# Designing a minibinder for the flagellar chaperone FliS

The surface this binder covers runs across several helices of FliS, a bacterial flagellar secretion chaperone. It combines a lysine-rich patch, a stretch of aliphatic and aromatic side chains, and a border of mixed charges. The binder has 77 residues and three helices.

Target sequence: MDQRRHAERTYHSVRVKTASGPRVILMFYEGGLKAAGLAKRKIIEGNIREAYKYRGKLLCVLSGLLSSLTVEAGHKEVNSFLFLYSYMSKLAREAQIDKQDHASFDEIMRILTELRSSWQRMLVDNGIV

Starting binder: DDDDDEIEKLFDKETLDELKETALYFMKNYGIPPLKSVLKLLKRIKKEMEKNGEDVEELEEIIEDIEEYIKELEEED

This is the structural model for those sequences.
Amino acid sequence: MDQRRHAERTYHSVRVKTASGPRVILMFYEGGLKAAGLAKRKIIEGNIREAYKYRGKLLCVLSGLLSSLTVEAGHKEVNSFLFLYSYMSKLAREAQIDKQDHASFDEIMRILTELRSSWQRMLVDNGIV
Amino acid sequence: DDDDDEIEKLFDKETLDELKETALYFMKNYGIPPLKSVLKLLKRIKKEMEKNGEDVEELEEIIEDIEEYIKELEEED
Repeated sequence: MDQRRHAERTYHSVRVKTASGPRVILMFYEGGLKAAGLAKRKIIEGNIREAYKYRGKLLCVLSGLLSSLTVEAGHKEVNSFLFLYSYMSKLAREAQIDKQDHASFDEIMRILTELRSSWQRMLVDNGIV
Repeated sequence: DDDDDEIEKLFDKETLDELKETALYFMKNYGIPPLKSVLKLLKRIKKEMEKNGEDVEELEEIIEDIEEYIKELEEED
């Protein structure tokens, strides 16, 4: 059952890859926003186990973003994104989930929202979407 | 839940490979709007780090580099 759903999503991902590579960046920003938002929601609900689960998913999204650029470290524009992604990863790792403090996820969501809006604008301005 | 499934799909090998292959290309060729947003975010982070007494030397260098790079791109017009 889950493997069939996974296969359907894999098929969709392959079509996205061949049609619009830049949209993958948006997918990662949106995935990060969803993970951070869910972690925050679970903190508010007092579900600490689920909050840690979604922090884990957020860390994986940030790791994907980091690894996509780390091979090209040294370029000015890349270093700025690497620093920012690393900063968000640090916020997520140091989040005070056991104390029901969701401030780190609020800041991560603020950063990802700005990145998503800016990336979306760039795609629109260049006729890619 | 649909949100959980959507997040997990990002970790497909095919999706991660696509991210690696295209991210740098588009940042370098179409990146000025995202770079300005990143610069704004880094300046805010610098203020927070200074407030907390953290060393900001590396971040200051990154900010200066990006300011120079953006200026060069805008002057090519």

All structures and binding effects described here are computed estimates, which only experiments could confirm. Each variant is made from and compared with the current lead, initially the starting binder. Substituted residues always belong to the binder, and the residues they touch belong to FliS.

## Variant 1

Glu18 touches Gly21 and Val24 of FliS, while Leu19 sits among Val24, Ile25, Phe28, Leu65 and Ser68. What follows from Glu18 to Ile and Leu19 to Ala, both in helix 2?

Result: The pair is computed to be neutral and is not kept. Ile18 retains Val24, while Ala19 only grazes its neighbors. The contacts do not explain why losing so much packing costs so little.

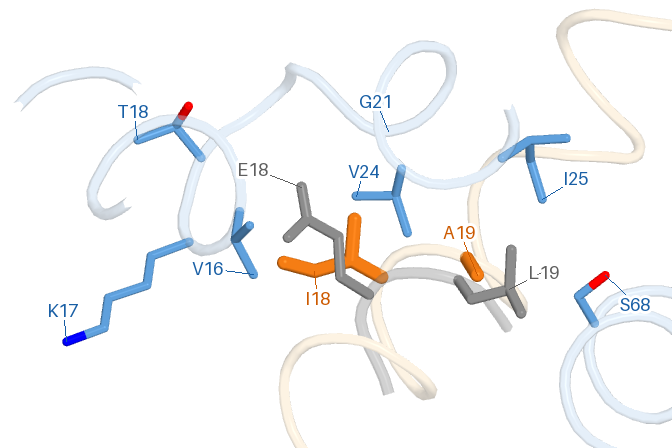
Glu18 to Ile and Leu19 to Ala near FliS Gly21, Val24 and Ile25, with old side chains gray, new ones orange and target residues blue. Throughout, dashed lines are the polar contacts of just the one model drawn; only those that persist from model to model count as bonds in the text.

## Variant 2

Leu35 in helix 2 brushes Glu77, Ser80 and Phe81, and Tyr69 in helix 3 rests on Glu77. How do Leu35 to Met and Tyr69 to Pro fare?

Result: This variant is computed to be unfavorable. Met35 settles against Glu77 and Phe81, but Pro69 and binder Ile66 both lack contact with Glu77. Proline has no backbone amide hydrogen and may disturb helix 3.

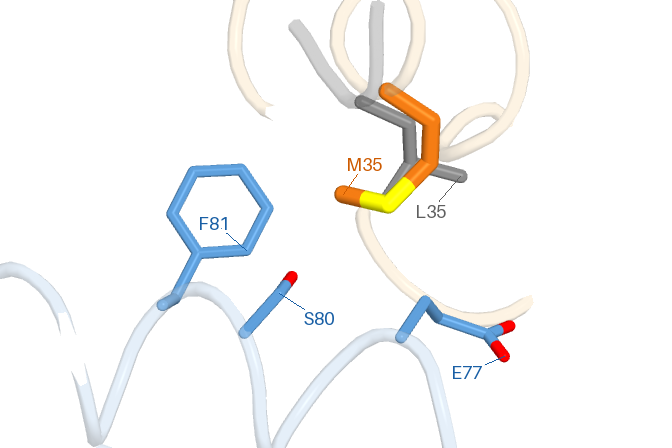
Leu35 to Met beside FliS Glu77, Ser80 and Phe81.

## Variant 3

Phe11 in helix 1 covers Cys60 and Val61, and Ser37 in helix 2 hydrogen-bonds to Glu114 and Ser118. What happens with Phe11 to Leu and Ser37 to Tyr?

Result: Together they are computed to be unfavorable. Leu11 keeps the same partners, while Tyr37 touches Ser118 and hydrogen-bonds to Arg121. Leucine may fill its site less fully, or tyrosine may be too bulky.

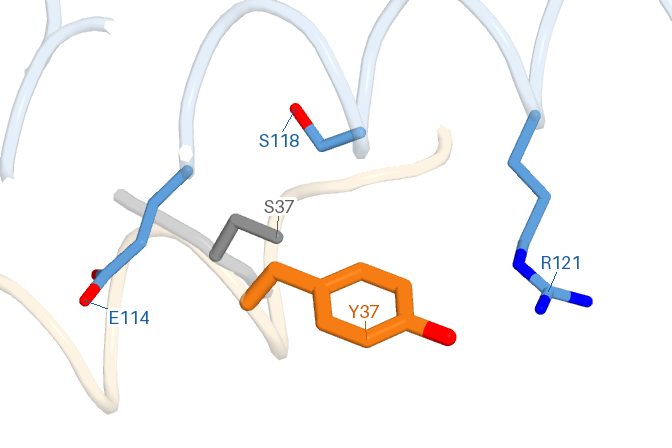
Ser37 to Tyr with FliS Glu114, Ser118 and Arg121.

## Variant 4

In helix 2, Lys28 has no lasting contact with FliS, and Leu35 only skims Glu77, Ser80 and Phe81. What do Lys28 to Leu and Leu35 to Phe bring?

Result: The combination is computed to be favorable and becomes the current lead. Leu28 lies against His75 and Glu77, and Phe35 against Glu77 and Phe81. Giving loosely engaged positions real packing probably helps, though the two contributions cannot be separated.

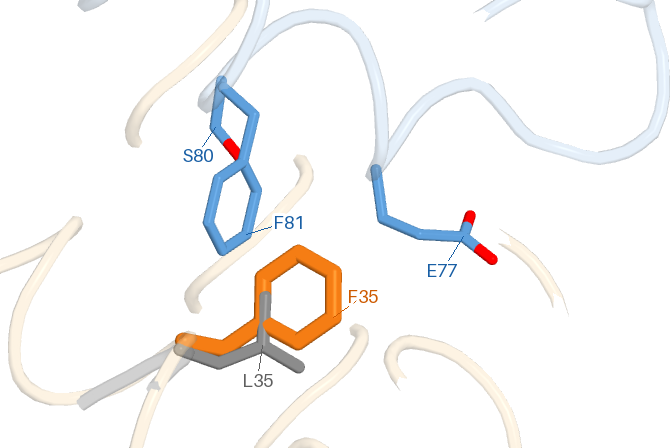
Leu35 to Phe beside FliS Glu77, Ser80 and Phe81.

## Variant 5

Ser37 hydrogen-bonds to Glu114, and Ile66 in helix 3 contacts Glu77 and Ser80. How does the current lead respond to Ser37 to Leu and Ile66 to Tyr?

Result: The change is computed to be strongly unfavorable. Leu37 touches Glu114 and Ser118 without hydrogen bonding, and Tyr66 keeps only Ser80. Binder Phe35 loses Glu77, and binder Lys40 its salt bridge to Glu114, suggesting that the added bulk unsettles neighboring contacts.

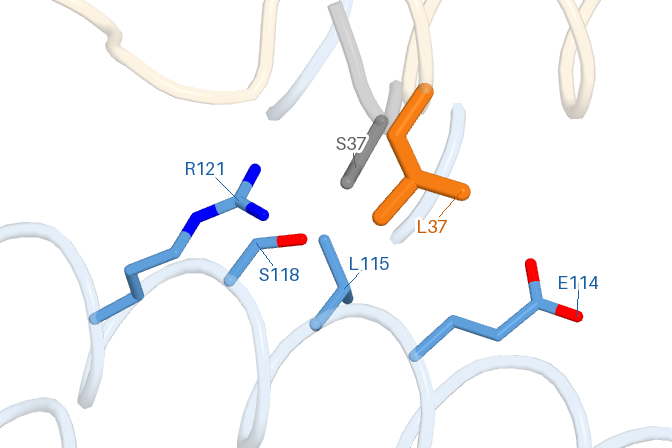
Ser37 to Leu near FliS Glu114, Leu115 and Ser118.

## Variant 6

Phe11 covers Cys60 and Val61. In helix 2, Ala23 touches Ile25, and Met27 reaches Leu69, Phe81 and Trp119. What is the effect of Phe11 to Val, Ala23 to Ile and Met27 to Ala?

Result: The set is computed to be unfavorable. Ile23 adds Leu69, but Val11 loses Val61 and Ala27 scarcely reaches Trp119. The shortened side chains probably leave hydrophobic surface poorly covered.

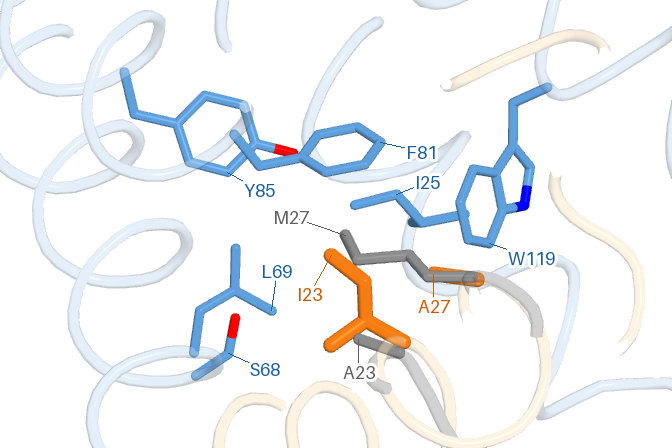
Ala23 to Ile and Met27 to Ala among FliS Ile25, Leu69, Phe81 and Trp119.

## Variant 7

Of two loop residues, Asp1 grazes Tyr54 and Asp12 has no stable partner. Leu19 occupies the patch around Ile25, Phe28 and Leu65. What comes of Asp1 to Thr, Asp12 to Glu and Leu19 to Met?

Result: The current lead stays, as the effect is computed to be neutral. The loop positions remain peripheral, and Met19 keeps leucine's partners while adding Gly64. Flexible, nonpolar methionine appears to be an even exchange.

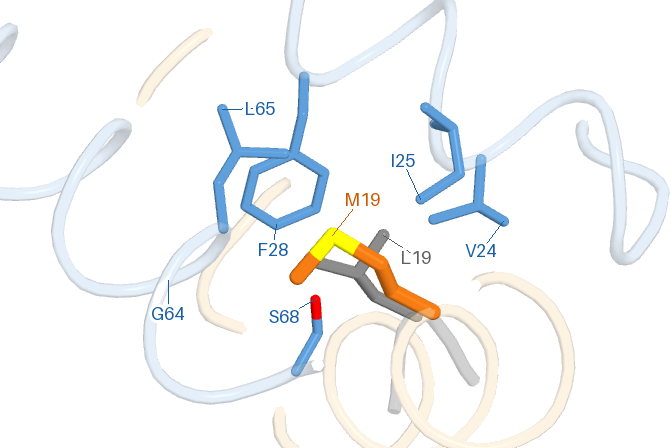
Leu19 to Met among FliS Ile25, Phe28, Gly64 and Leu65.

## Variant 8

Ile7 in helix 1 touches Lys34, Ala35 and Lys57, and Phe11 covers Cys60 and Val61. Leu42 in helix 2 meets Ser80, Phe83 and Leu84. How do Ile7 to Gln, Phe11 to Leu and Leu42 to Gln fare?

Result: These substitutions are computed to be unfavorable. Gln7 and Gln42 hydrogen-bond to the backbones of Lys57 and Ser80, respectively, but the substituted positions give up Ala35, Val61, Phe83 and Leu84. The new bonds probably cannot repay the lost hydrophobic packing.

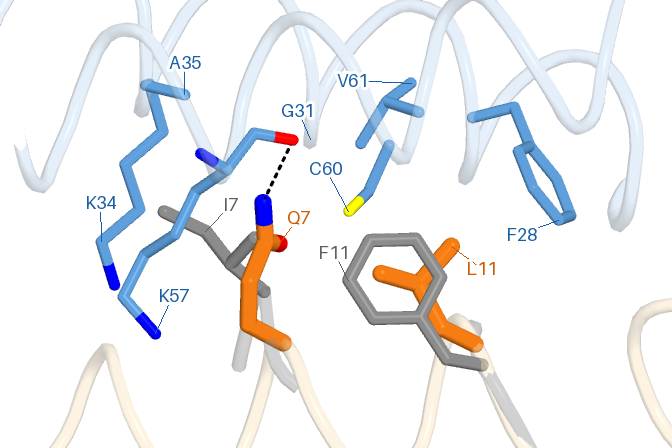
Ile7 to Gln and Phe11 to Leu near FliS Ala35, Lys57, Cys60 and Val61.

## Variant 9

Glu18 touches Val16, Gly21 and Val24, Ser37 hydrogen-bonds to Glu114, and Tyr69 rests on Glu77. What happens with Glu18 to Gln, Ser37 to Val and Tyr69 to Lys?

Result: Computed to be neutral, this variant is set aside. Gln18 keeps only Val24, Val37 contacts Glu114 and Ser118, and Lys69 forms a salt bridge with Glu77. Water competes for surface charges, which may limit the value of that bridge.

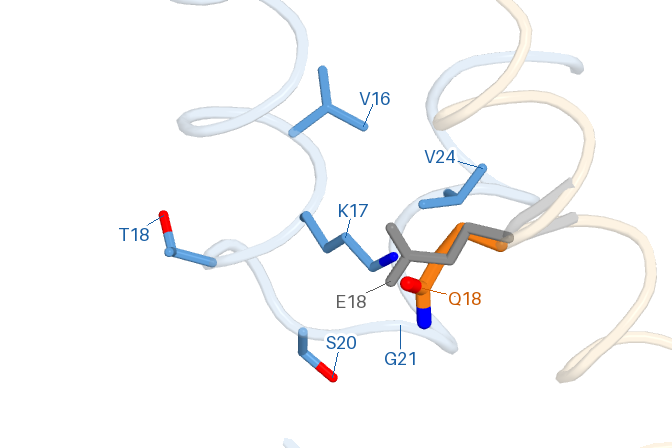
Glu18 to Gln near FliS Val16, Gly21 and Val24.

## Variant 10

Thr22 in helix 2 hydrogen-bonds to the backbone of Gly21, and Ser37 bonds to Glu114. What follows from Thr22 to Ser and Ser37 to Val?

Result: Essentially no change is computed, so the current lead stands. Ser22 still touches Gly21, and Val37 lies against Glu114 and Ser118. Both hydrogen bonds disappear, so they may matter little, or a new salt bridge from binder Arg44 to Glu114 may compensate.

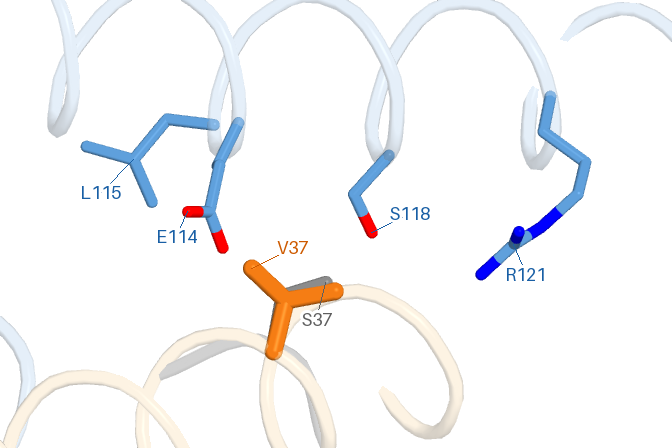
Ser37 to Val near FliS Glu114, Leu115 and Ser118.

## Variant 11

Leu28 contacts His75 and Glu77. Leu42 and helix 3's Ile62 share Ser80 and Phe83, also touching Leu84 and Asn79, respectively. What do Leu28 to Lys, Leu42 to Lys and Ile62 to Met do?

Result: The trio is computed to be strongly unfavorable. Lys28 hardly engages, Lys42 hydrogen-bonds to Ser80 but loses Leu84, and Met62 retains only Phe83. Placing a charge against hydrophobic surface probably compounds the lost packing.

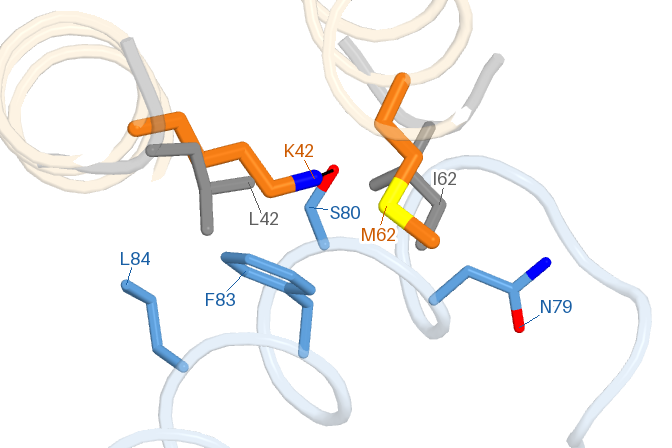
Leu42 to Lys and Ile62 to Met beside FliS Asn79, Ser80, Phe83 and Leu84.

## Variant 12

Leu10 in helix 1 lies on the target's Met27 and Phe28, while Glu14 in helix 2 makes no persistent contact. How do Leu10 to Gln and Glu14 to Leu fare?

Result: They are computed to be neutral and are not carried forward. Gln10 keeps both partners and hydrogen-bonds to the backbone of FliS Met27, while Leu14 stays unengaged. The preserved packing may explain why a polar residue is tolerated.

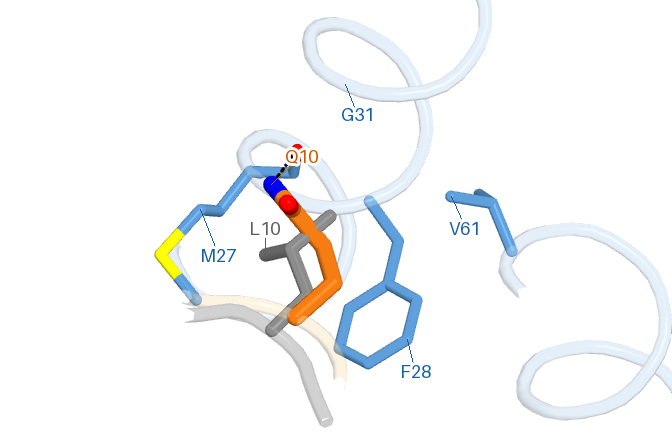
Leu10 to Gln beside FliS Met27 and Phe28.

## Variant 13

Thr22 touches Gly21 and hydrogen-bonds to its backbone, and Ala23 contacts only Ile25. What is the effect of Thr22 to Ser and Ala23 to Ile?

Result: This pair is computed to be favorable, and both substitutions enter the current lead. Ser22 loses the hydrogen bond, but Ile23 spans Ile25, Ser68, Leu69 and Trp119. Filling this largely hydrophobic space is the likelier cause, since Ser22 also appears in neutral variant 10. In variant 6, the accompanying truncations may mask any benefit of Ile23.

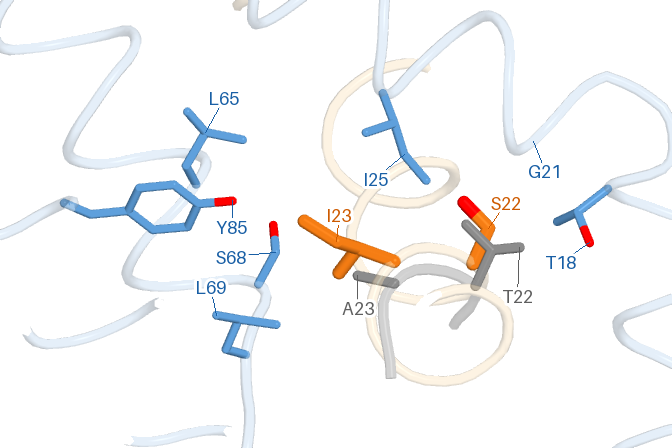
Ala23 to Ile and Thr22 to Ser near FliS Gly21, Ile25, Ser68 and Leu69.

## Variant 14

Phe11 covers Cys60 and Val61. In helix 2, Pro34 nestles among Phe81, Ser118, Trp119 and Met122, and Leu41 touches Leu84, Ile111, Glu114 and Leu115. What comes of Phe11 to Val, Pro34 to Ser and Leu41 to Tyr?

Result: The outcome is computed to be unfavorable. Ser34 hydrogen-bonds to Ser118 but loses Met122, Val11 loses Val61, and Tyr41 loses Leu115. Thinner nonpolar packing is a plausible cause, though no single substitution can be blamed.

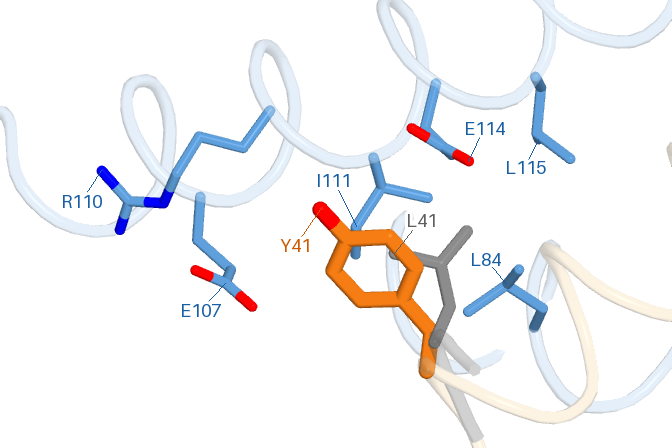
Leu41 to Tyr among FliS Leu84, Ile111, Glu114 and Leu115.

## Variant 15

Pro34 sits against Phe81, Ser118, Trp119 and Met122, and Tyr69 against Glu77. What happens with Pro34 to Ser and Tyr69 to Lys?

Result: The two are computed to be unfavorable. Ser34 offers only a hydrogen bond to Ser118, and Lys69 just brushes Glu77. Because Lys69 is tolerated in variant 9, losing the proline ring's packing is the more likely cause.

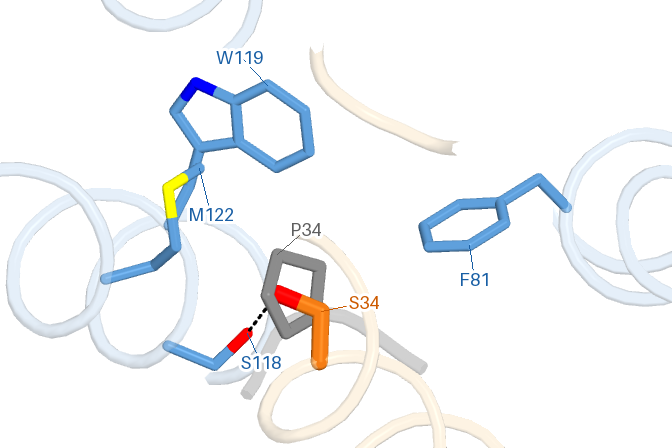
Pro34 to Ser among FliS Phe81, Ser118, Trp119 and Met122.

## Variant 16

Along helix 2, Phe26 touches Pro22, Met122 and Ile128, Pro33 touches Arg121 and Met122, and Leu41 meets Leu84, Ile111, Glu114 and Leu115. How do Phe26 to Tyr, Pro33 to Glu and Leu41 to Gln fare?

Result: Computed to be favorable, this variant becomes the current lead. Tyr26 exchanges Met122 for Trp119, Glu33 forms a salt bridge with Arg121, and Gln41 retains Ile111 and Glu114. The charge pairing and aromatic contact may outweigh both the reduced packing at position 41 and Glu33's closeness to the target's acidic Asp125, but none of the substitutions is tested alone.

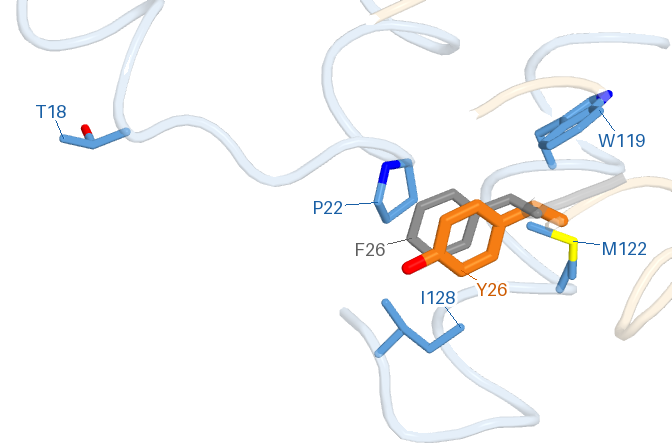
Phe26 to Tyr near FliS Pro22, Trp119, Met122 and Ile128.

## Variant 17

Glu18 touches Val24 and hydrogen-bonds to the Gly21 backbone. Leu19 contacts Ile25, Phe28, Leu65 and Ser68, and Pro34 occupies its site beside Trp119. What follows from Glu18 to Gln, Leu19 to Tyr and Pro34 to Ser?

Result: The combination is computed to be unfavorable, and the binder shifts on FliS. Gln18 disengages, Tyr19 moves to Ser20, Gly21 and Val24, and Ser34 has only a hydrogen bond to Ser118. Tyrosine may be too large for leucine's site, although Ser34 could also account for the decline.

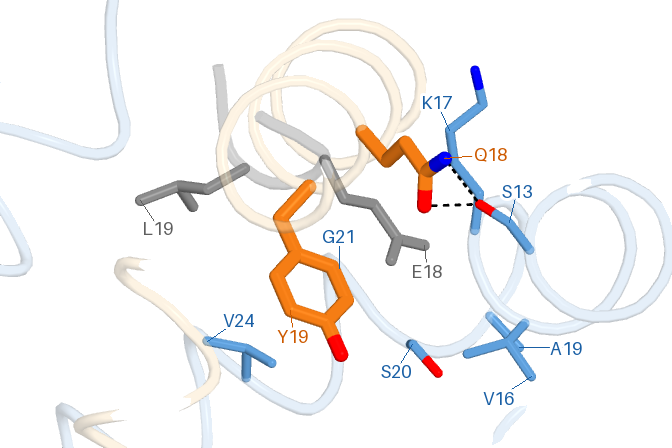
Leu19 to Tyr and Glu18 to Gln near FliS Ser20, Gly21 and Val24.

## Variant 18

Binder Met27 reaches Leu69, Val78, Phe81 and Trp119, and Leu59 in helix 3 touches Phe83. What do Met27 to Gln and Leu59 to Tyr bring?

Result: This variant is computed to be strongly unfavorable. Gln27 keeps only Phe81 and Trp119. Tyr59 stays on Phe83, but binder Leu42 loses that contact. Burying an amide among hydrophobic groups is probably costly, and the tyrosine may also crowd its neighbors.

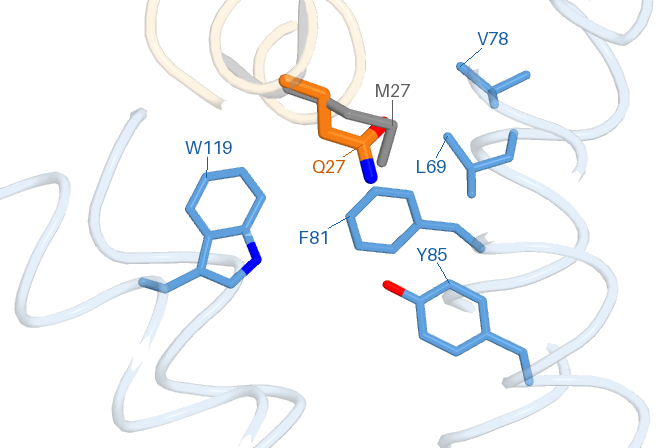
Met27 to Gln among FliS Leu69, Val78, Phe81 and Trp119.

## Variant 19

Ile7 touches Lys34, Ala35 and Lys57, Leu10 lies on FliS Met27 and Phe28, and Leu19 contacts Ile25, Phe28, Leu65 and Ser68. What is the effect of Ile7 to Lys, Leu10 to Met and Leu19 to Trp?

Result: The current lead is retained, because the set is computed to be unfavorable. Lys7 and Met10 have no lasting partners, and Trp19 lies on Gly21, Val24 and Phe28. Repulsion from the target's lysines, tryptophan's bulk, or both may loosen helix 1.

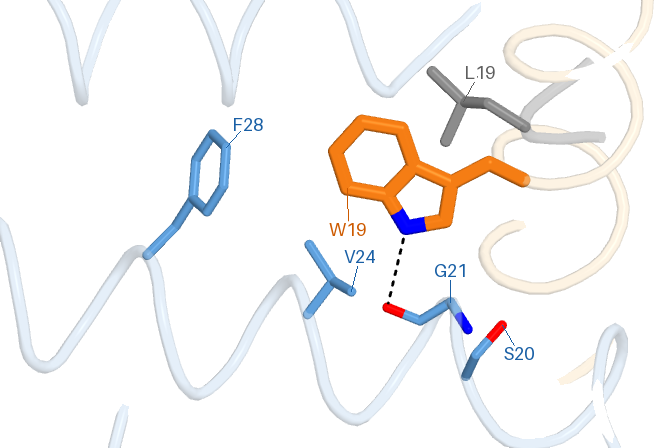
Leu19 to Trp near FliS Gly21, Val24 and Phe28, with the old binder overlaid on the new pose.

## The final design and what FliS wants

The best design overall is variant 16, computed to be strongly favorable relative to the start. It carries Lys28 to Leu and Leu35 to Phe from variant 4, Thr22 to Ser and Ala23 to Ile from variant 13, and its own Phe26 to Tyr, Pro33 to Glu and Leu41 to Gln.

Final binder: DDDDDEIEKLFDKETLDELKESILYYMLNYGIEPFKSVLKQLKRIKKEMEKNGEDVEELEEIIEDIEEYIKELEEED

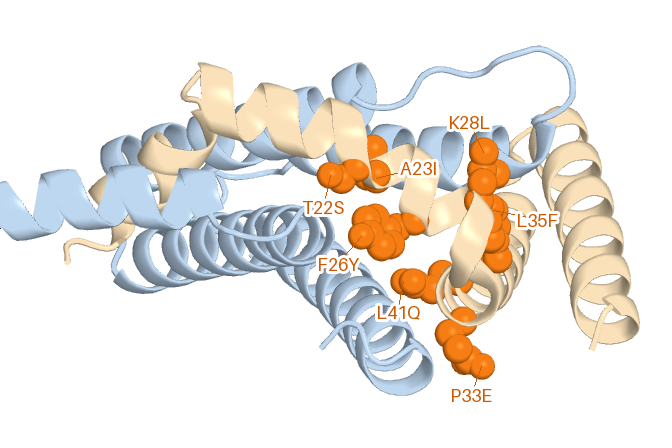
The final complex, with FliS pale blue, the binder pale orange and side chains that differ from the start as orange spheres.

The predictions favor a largely hydrophobic face on binder helix 2. Ile23, Tyr26, Met27 and Pro34 gather around the target's Trp119, while Leu28 and Phe35 extend coverage to its His75, Glu77 and Phe81. On either side, they favor keeping binder Ile7 and aromatic Phe11, and aliphatic residues at 42, 59, 62 and 66. At the edges, the preferred design pairs acidic helix 1 residues with FliS Lys34, Lys53 and Lys57, and binder Glu33 with Arg121.

Binder positions 10, 18, 22 and 41 appear more forgiving, while 19 accepts alanine or methionine and 37 accepts valine. Since substitutions come in groups, each preference is an inference. With that caution, the predictions favor avoiding smaller residues at 11, polar ones at 7, 27, 34 and 42, alanine at 27, large aromatics at 19, much added bulk at 37, 59 or 66, and proline in helix 3.